Client: The target is a bacterial PqqD family protein: MNNQRSVMLGRRGFVLTVAGTFCGVLFSGGRSLYAEIPKIRGIVRDLERDLIEKSRPMRDPSFLCRTAGDKTGLFRKTAGGEQPICRMNRMGRFIWETCNGKNTPREISRLIEQKCAVSHAKAYEDSLPFLVELKNAGAIRI
The starting nanobody, numbered sequentially, is: DVQLVESGGGLVQPGGSLRLSCAASESIFSGATMAWYRQGPGEQRELVAVIVSSGKSAYADSVKGRFTISRDNAKNMVYLLMSNLRPEDTAVYYCNRYSSTPWGQGTQVTVSS

Structure prediction before any mutation:
């Protein structure tokens, strides 16, 4: 059974596969009016990863997580209501909940390992891209 | 969110230098990867340089070695020092969070002999 449930708010996204059950996070990025340079995008991803690895990520209070049935979404509070940011699975929600300013990504991945049939290394490898996505959206602080 | 204000553009001769500034609100700037973009006449807007919150940076090949991006986290400022300017650097320059919208008004840089 496919536990990946992703419905993005835009036209494109990526899928983050998180351990335990088949799941994923799609992030829909609208293409802006500028030409993106793939080399620089990779460099930014690596630099952001370096920053996050040494941090204890903390949820930004302007974001909230809502679960309805099997679906979990991340929303940004605005003056006009709640802006949908992304959908995530149970593992994404767990990562979000452990971003409390007290856990490094390595500690988060150990908590994942304790809850899922996945190695620490795999949990770490899967969780870092999601944490980068959260940081770029402004949903966590480091 | 609120504002990005670019400044420091102008008319400069080939080989000259300019320093662009970007003032951002704390809500935009804090912890963010910041970037400079440019749009030449009739061209798509393109990424020029990025700087992560730690101060590490990366550049488009066309400007590498000539431009330097920097940031002052205490003042919520981003800078672009442009050296050895060429006519093809003529563009409106924009500052923003990396991969974010909307855009400010930008600042015009014109390199003309």
């Amino acid at each position: 059974m496919n536990n990946q449930r992703s419905v993005m708010l835009g036209r494109r996204g990526f899928v983050l596969t998180v351990a335990g059950t088949f799941c994923g996070v799609l992030f829909s990025g609208g293409r802006s009016l500028y030409a993106e340079i793939p080399k620089i995008r990779g460099i930014v991803r690596d630099l952001e990863r370096d920053l996050i690895e040494k941090s204890r990520p903390m949820r930004d209070p302007s974001f909230l997580c809502r679960t309805a049935g099997d679906k979990t979404g991340l929303f940004r509070k605005t003056a006009g209501g709640e802006q949908p940011i992304c959908r995530m699975n149970r593992m994404g929600r767990f990562i979000w909940e452990t971003c409390n300013g007290k856990n490094t990504p390595r500690e988060i991945s150990r908590l994942i390992e304790q809850k899922c049939a996945v190695s620490h290394a795999k949990a770490y490898e899967d969780s870092l891209p999601f944490l980068v996505e959260l940081k770029n959206a402004g949903a966590i602080r480091i | 969110d609120v504002q990005l204000v670019e400044s420091g553009g102008g008319l400069v001769q080939p080989g000259g230098s300019l320093r662009l500034s970007c003032a951002a609100s704390e809500s935009i700037f804090s912890g963010a990867t910041m970037a400079w973009y440019r749009q030449g006449p009739g061209e798509q807007r393109e990424l020029v340089a990025v700087i992560v919150s730690s101060g590490k940076s990366a550049y488009a090949d066309s400007v590498k070695g000539r431009f330097t991006i920097s940031r002052d986290n205490a003042k919520n400022m981003v800078y672009l020092l442009m050296s050895n300017l060429r006519p093809e650097d003529t563009a409106v320059y924009y500052c923003n969070r990396y991969s974010s919208t909307p855009w400010g008004q930008g600042t015009q840089v014109t390199v003309s002999s």
Where does it sit?

Consultant: Its CDR2 and nearby framework cover the target's helix from Lys39 to Leu51, while CDR1 and CDR3 reach the target's Lys135 and Asn136. Every structure and binding effect here is a computational prediction, not a measurement.

Client: The binder's Val52 packs against target Leu47 and Leu51, and its Arg97 hydrogen-bonds to the target's Asn136 backbone. How does V52H+R97S affect the favourability of binding?

Consultant: It is predicted to fall sharply, with no reliable pose. Histidine may be too polar for the leucines, or serine too short to reach Asn136.

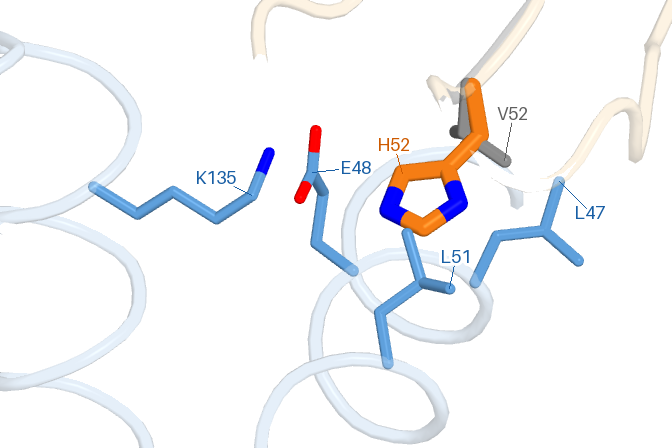
V52H on the earlier pose, with the old side chain gray, the new orange, and target Leu47, Glu48, Leu51 and Lys135 blue. These views use one predicted model apiece and draw its polar contacts as dashes; the text follows the consensus of the predictions, so the two can differ.

Client: Binder Ser57 grazes target Leu47, and Thr101 has no stable partner. Does S57T+T101G reduce affinity?

Consultant: No, predicted affinity stays about level, so the starting design remains the current lead. Neither new residue holds the target, and binder Trp103 leaves target Tyr34 at little apparent cost.

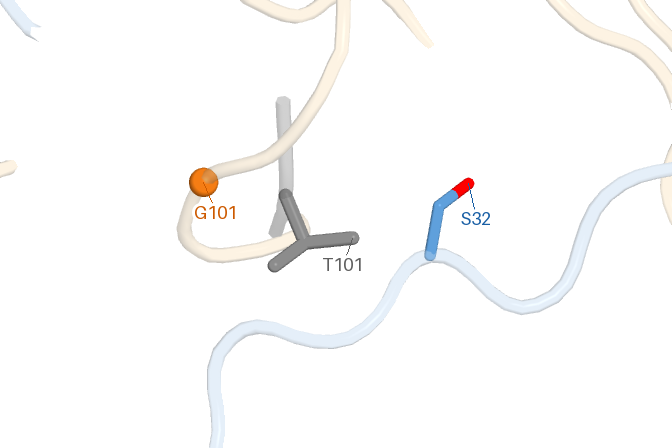
T101G beside target Ser32.

Client: Binder Thr33 hydrogen-bonds to target Glu48, and Ser54 rests on target Leu51. Does T33I+S54P improve binding, or is it a liability?

Consultant: It's a large predicted liability, leaving placement uncertain. Isoleucine lacks the hydroxyl for that bond, and proline could distort CDR2.

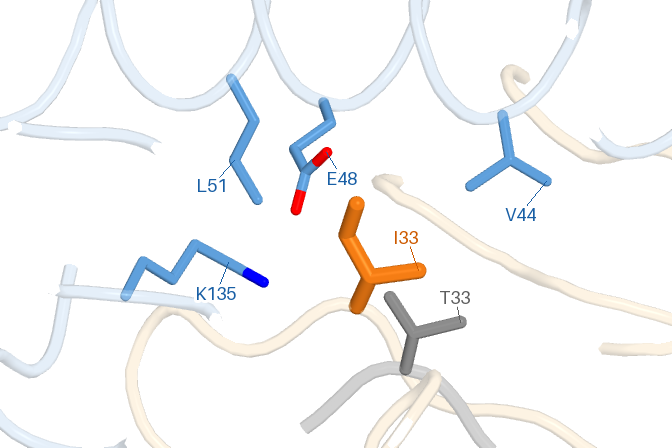
T33I near target Val44, Glu48, Leu51 and Lys135.

Client: Binder Tyr59 brushes target Ile40, while Tyr98 bonds to target Glu36 and covers Val44. Is Y59N+Y98E a gain, a loss or neutral?

Consultant: A large predicted loss, without a convincing pose. Replacing an aromatic ring with an acid beside Glu36 is the likelier cause, though neither substitution is isolated.

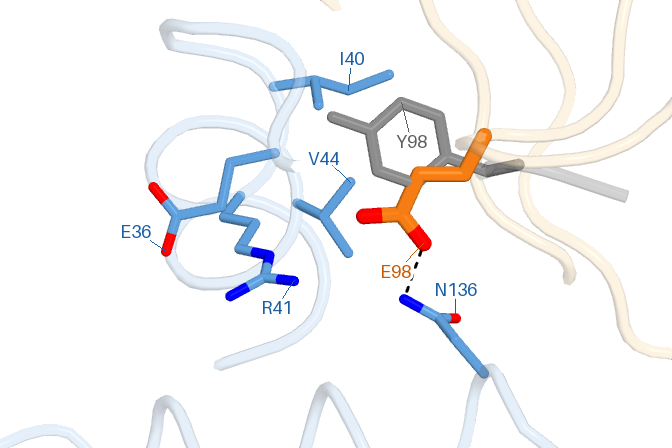
Y98E among target Glu36, Ile40, Arg41, Val44 and Asn136.

Client: Binder Gly31 makes a backbone hydrogen bond to target Lys135, and Lys56 lies against target Leu47. Any benefit from G31Q+K56R?

Consultant: Yes, a large predicted benefit, making this the current lead. Gln31 keeps that bond, packs against target Lys135 and Arg141, and bonds to the Ile142 backbone. Arg56 keeps Leu47 and adds a salt bridge to target Asp50. Both plausibly profit from longer reach.

Binder Glu26 and Ile28 also engage target Arg76, and Ala32 meets target Asn136, although Arg97 loses its bond there.

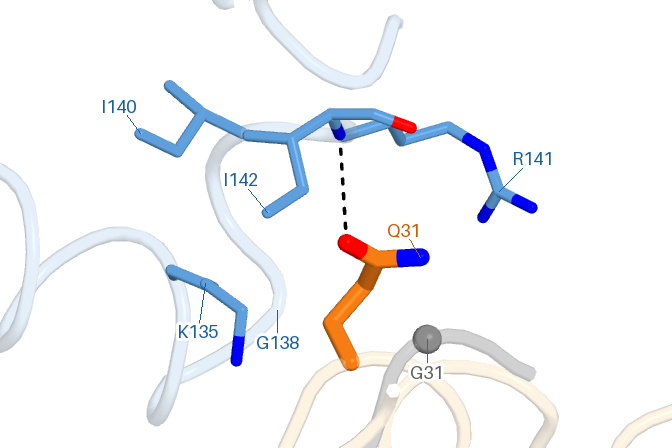
G31Q with target Lys135, Gly138, Ile140, Arg141 and Ile142.

Client: Binder Val52 sits on target Leu47 and Leu51. Does V52L make a better or a worse binder?

Consultant: A better one, as modelled, and it becomes the current lead. Leu52 packs against target Leu47 and Glu48, probably filling the space more fully. The pose shifts: binder Thr33 gains a bond to target Lys135, while framework contacts with target Tyr34 and Ala35 disappear.

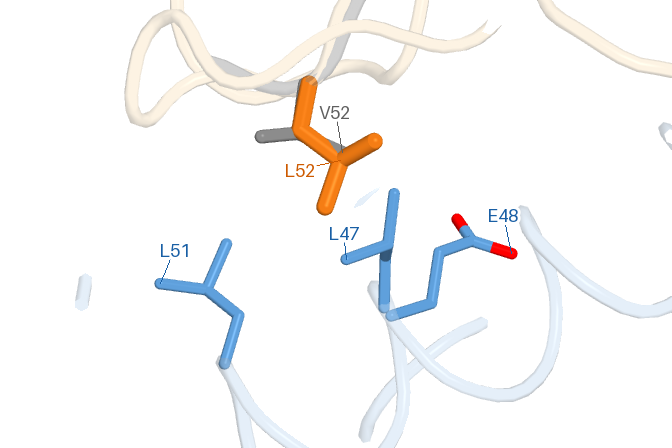
V52L beside target Leu47, Glu48 and Leu51, with the old binder laid onto the new pose.

Client: Binder Ser53 skims target Leu51 and Lys135, and Tyr59 skims Ile40. What does S53F+Y59F do to the favourability of binding?

Consultant: It drops steeply in the prediction. Phe53 finds no lasting partner, and Phe59 still only grazes Ile40. The binder shifts and loses CDR1 contacts with target Arg76, Lys135 and Asn136, perhaps to accommodate the ring at 53.

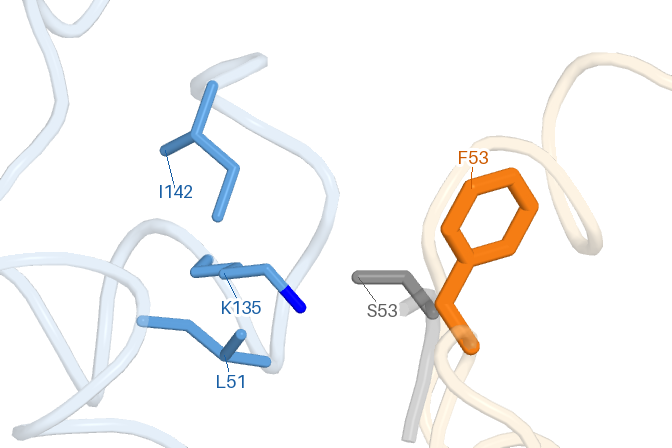
S53F near target Leu51, Lys135 and Ile142.

Client: Binder Ser54 touches target Leu51, and Ser99 now just reaches target Arg41. Does S54R+S99A reduce affinity?

Consultant: Yes, predicted affinity falls greatly. Arg54 still touches Leu51 and Ala99 brushes target Tyr34, but the pose moves and the same CDR1 contacts go. The contacts don't reveal which substitution is responsible.

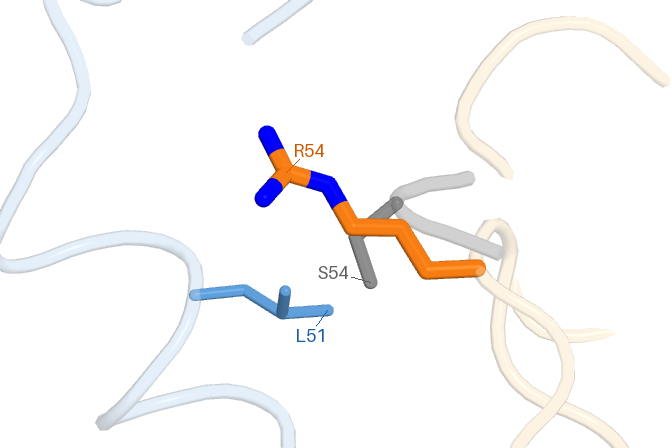
S54R beside target Leu51.

Client: Binder Gln31 engages target Lys135, Arg141 and Ile142. Is Q31T an improvement or a liability?

Consultant: A severe predicted liability. Thr31 holds nothing consistently, and binder Ala32 loses target Asn136. This single substitution suggests that glutamine's reach matters and polarity alone is insufficient.

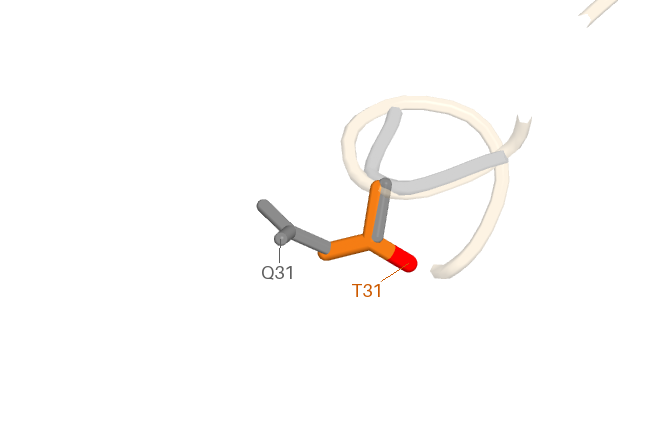
Q31T, with the old binder laid onto the new pose and no target residue close enough to draw.

Client: Binder Ala32 packs against target Asn136, and Thr101 now makes a backbone hydrogen bond with target Arg11. Gain, loss or neutral for A32R+T101V?

Consultant: A heavy predicted loss. Arg32 only skims target Asn136 to Gly138, and Val101 has no stable contact. The pose shifts, breaking the bonds of binder Gln31 and Thr33 to target Ile142 and Asn136. Arginine may be too bulky here.

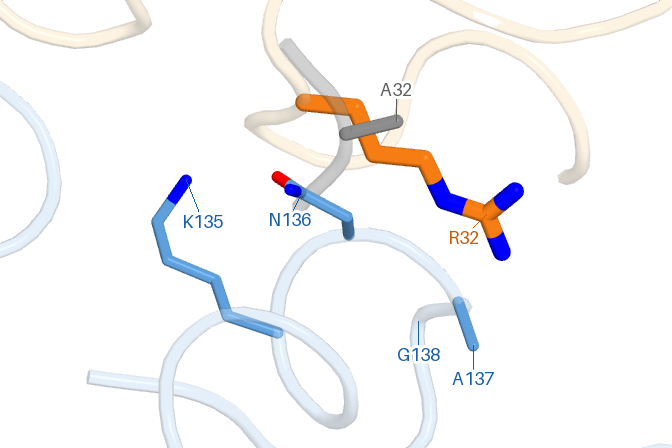
A32R with target Lys135, Asn136, Ala137 and Gly138.

Client: Binder Arg56 contacts target Leu47 and Asp50, while Arg97 lightly touches target Asn136 and Ala137. Any benefit from R56Y+R97G?

Consultant: None; predicted binding is far weaker, with no dependable pose. Tyrosine cannot form the salt bridge, and glycine may loosen CDR3.

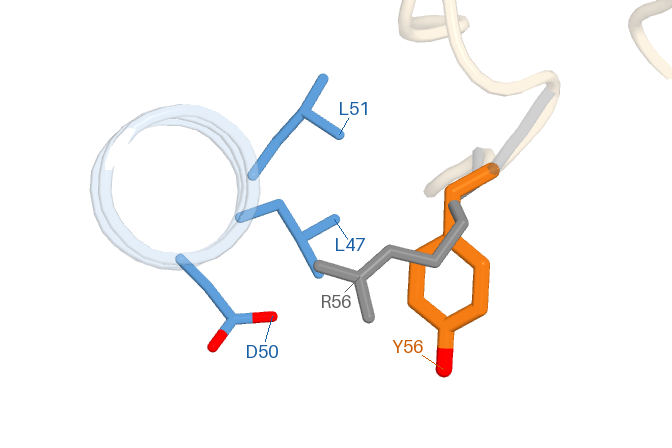
R56Y on the earlier pose, near target Leu47, Asp50 and Leu51.

Client: Binder Ala32 rests against target Asn136. Better or worse with A32S alone?

Consultant: Much worse, by prediction. Ser32 loses that contact, the pose shifts, and binder Glu26 and Thr33 release target Arg76 and Asn136. Since one added hydroxyl suffices, the spot probably needs something both small and nonpolar.

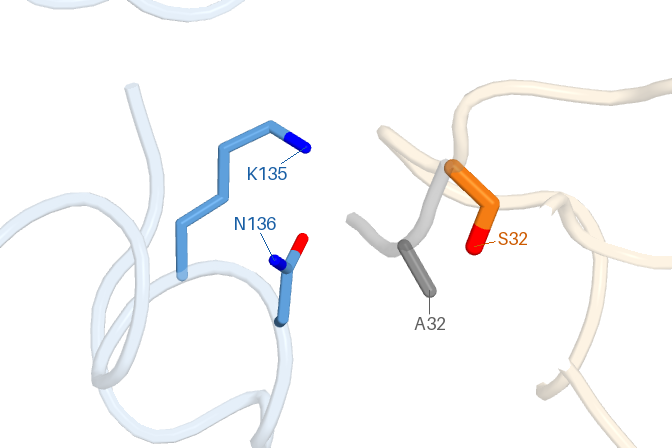
A32S beside target Lys135 and Asn136.

Client: Binder Ser54 lies on target Leu51, and Ser100 has no regular partner. How does the favourability of binding respond to S54D+S100F?

Consultant: It is predicted to rise, and this variant becomes the current lead. Asp54 keeps Leu51, while Phe100 packs against target Phe14, Asn136 and Ala137. The added aromatic packing could explain it, but Asp54 may contribute too.

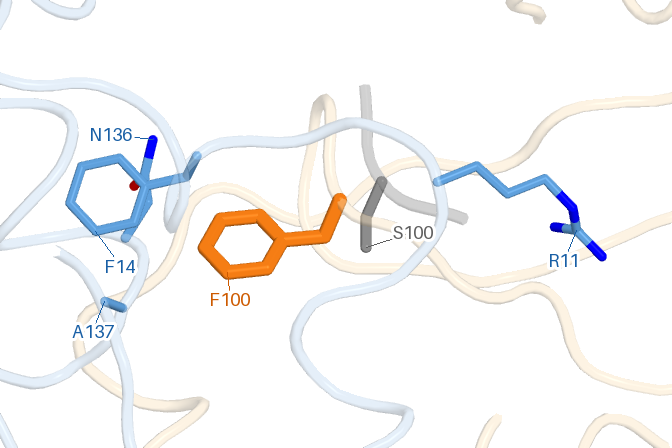
S100F with target Arg11, Phe14, Asn136 and Ala137.

Client: Binder Leu52 now covers target Leu47, Glu48 and Leu51, and Arg97 bonds to the target backbone at Asn136 and Ala137. Does L52R+R97Y reduce affinity?

Consultant: Yes, drastically in the prediction, and no clear pose emerges. A charge among the leucines could be costly, as could losing the arginine's hydrogen bonds.

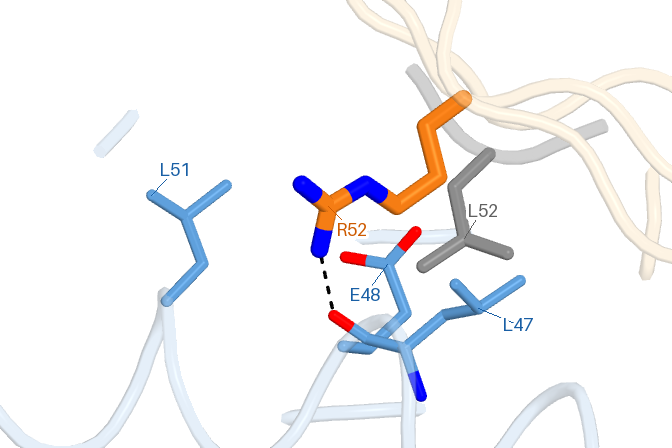
L52R near target Leu47, Glu48 and Leu51.

Client: Binder Glu26 forms a salt bridge with target Arg76, and Ser53 grazes target Leu51. Does E26M+S53G help or hurt?

Consultant: It's a predicted liability. Neither new residue keeps a contact. Binder Gln31 gains a bond to the target's Ile140 backbone, but CDR1 loses contacts with Lys135 and Asn136. The salt bridge may help position that loop.

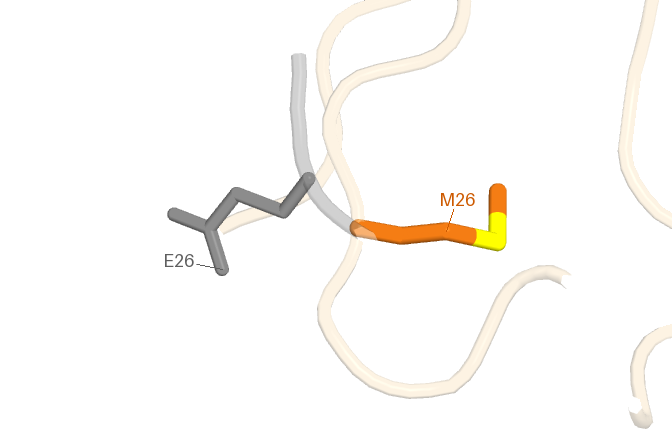
E26M, with the old binder laid onto the new pose and no target residue near enough to draw.

Client: Binder Ile28 packs against target Arg76, and Phe100 against target Phe14, Asn136 and Ala137. How would you label I28W+F100E?

Consultant: Neutral, as computed, so the current lead stays. Trp28 brushes target Asn136 to Gly138, and Glu100 holds nothing. Either the substitutions offset each other, or Phe100 matters less than its contacts suggest.

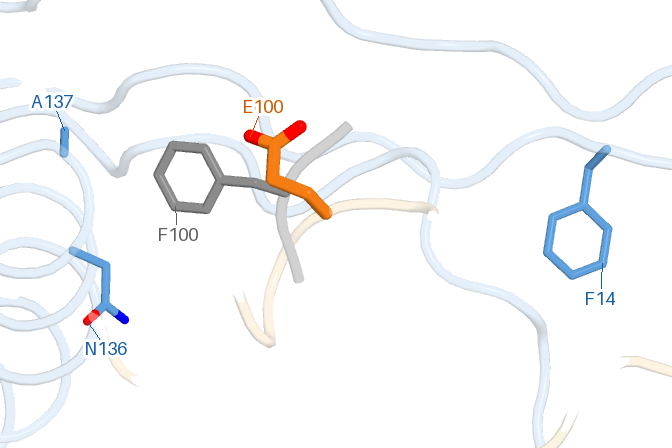
F100E near target Phe14, Asn136 and Ala137.

Client: Binder Thr33 bonds to target Glu48, Lys135 and Asn136, and Val50 packs against target Val44. Any benefit from T33V+V50L?

Consultant: None; it's a major predicted liability, with no trustworthy pose. Valine has threonine's shape without its hydroxyl, which, like the isoleucine variant, points to lost hydrogen bonds. Leu50 might also crowd the helix.

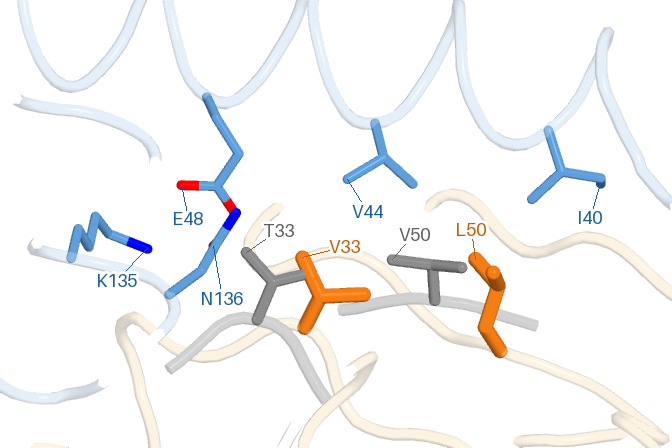
T33V+V50L with target Ile40, Val44, Glu48, Lys135 and Asn136.

Client: Binder Val50 touches target Val44, and Leu52 touches target Leu47, Glu48 and Leu51. Does V50A+L52Y make a better or a worse binder?

Consultant: A far worse one, as modelled, in a different pose. Ala50 moves to target Leu51, while Tyr52 bonds to that residue's backbone and packs against it, Lys54 and Ser55. Shrinking one side chain and enlarging the other probably spoils the fit along the helix.

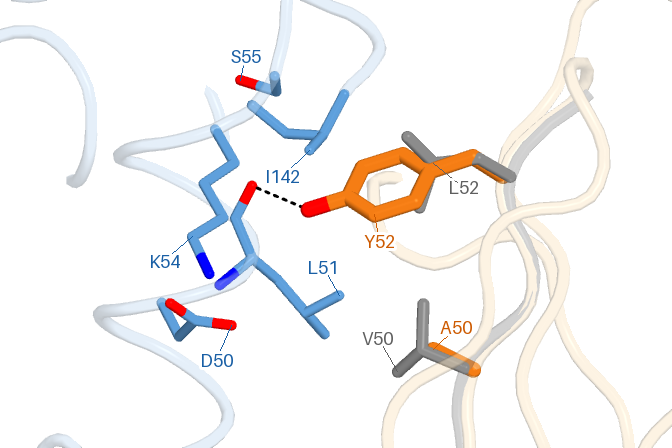
V50A+L52Y near target Asp50, Leu51, Lys54, Ser55 and Ile142, with the old binder laid onto the new pose.

Client: Which design is best overall?

Consultant: The one carrying G31Q+V52L+S54D+K56R+S100F, with a confidently modelled interface and far better predicted binding than the start: DVQLVESGGGLVQPGGSLRLSCAASESIFSQATMAWYRQGPGEQRELVAVILSDGRSAYADSVKGRFTISRDNAKNMVYLLMSNLRPEDTAVYYCNRYSFTPWGQGTQVTVSS

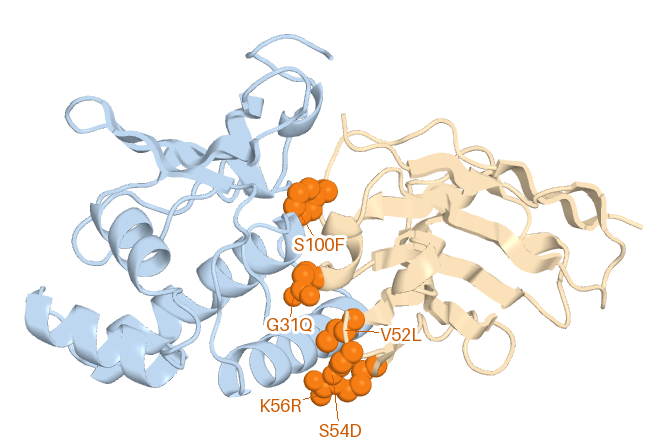
The final complex, with the target pale blue, the binder pale orange and the substituted side chains as orange spheres.

Client: What does this target want from a binder?

Consultant: Along the target's helix, the predictions favor moderate-sized aliphatic side chains: binder Val50 on Val44, and Leu52 on Leu47, Glu48 and Leu51. Binder Tyr98 also covers Val44, while Arg56 and Asp61 pair with target Asp50 and Lys39.

At the target's C-terminal end, they favor a long, polar Gln31, a small, nonpolar Ala32, and the hydrogen bonding of Thr33 and Arg97, with binder Glu26 holding target Arg76. Binder Asp54 and Phe100 help as a pair, though Phe100 appears replaceable.

The clearest things to avoid are shortening the binder's Gln31 and making Ala32 polar. Paired substitutions also argue, less certainly, against removing Thr33's hydroxyl, replacing Arg97, or putting charged or aromatic residues at 52.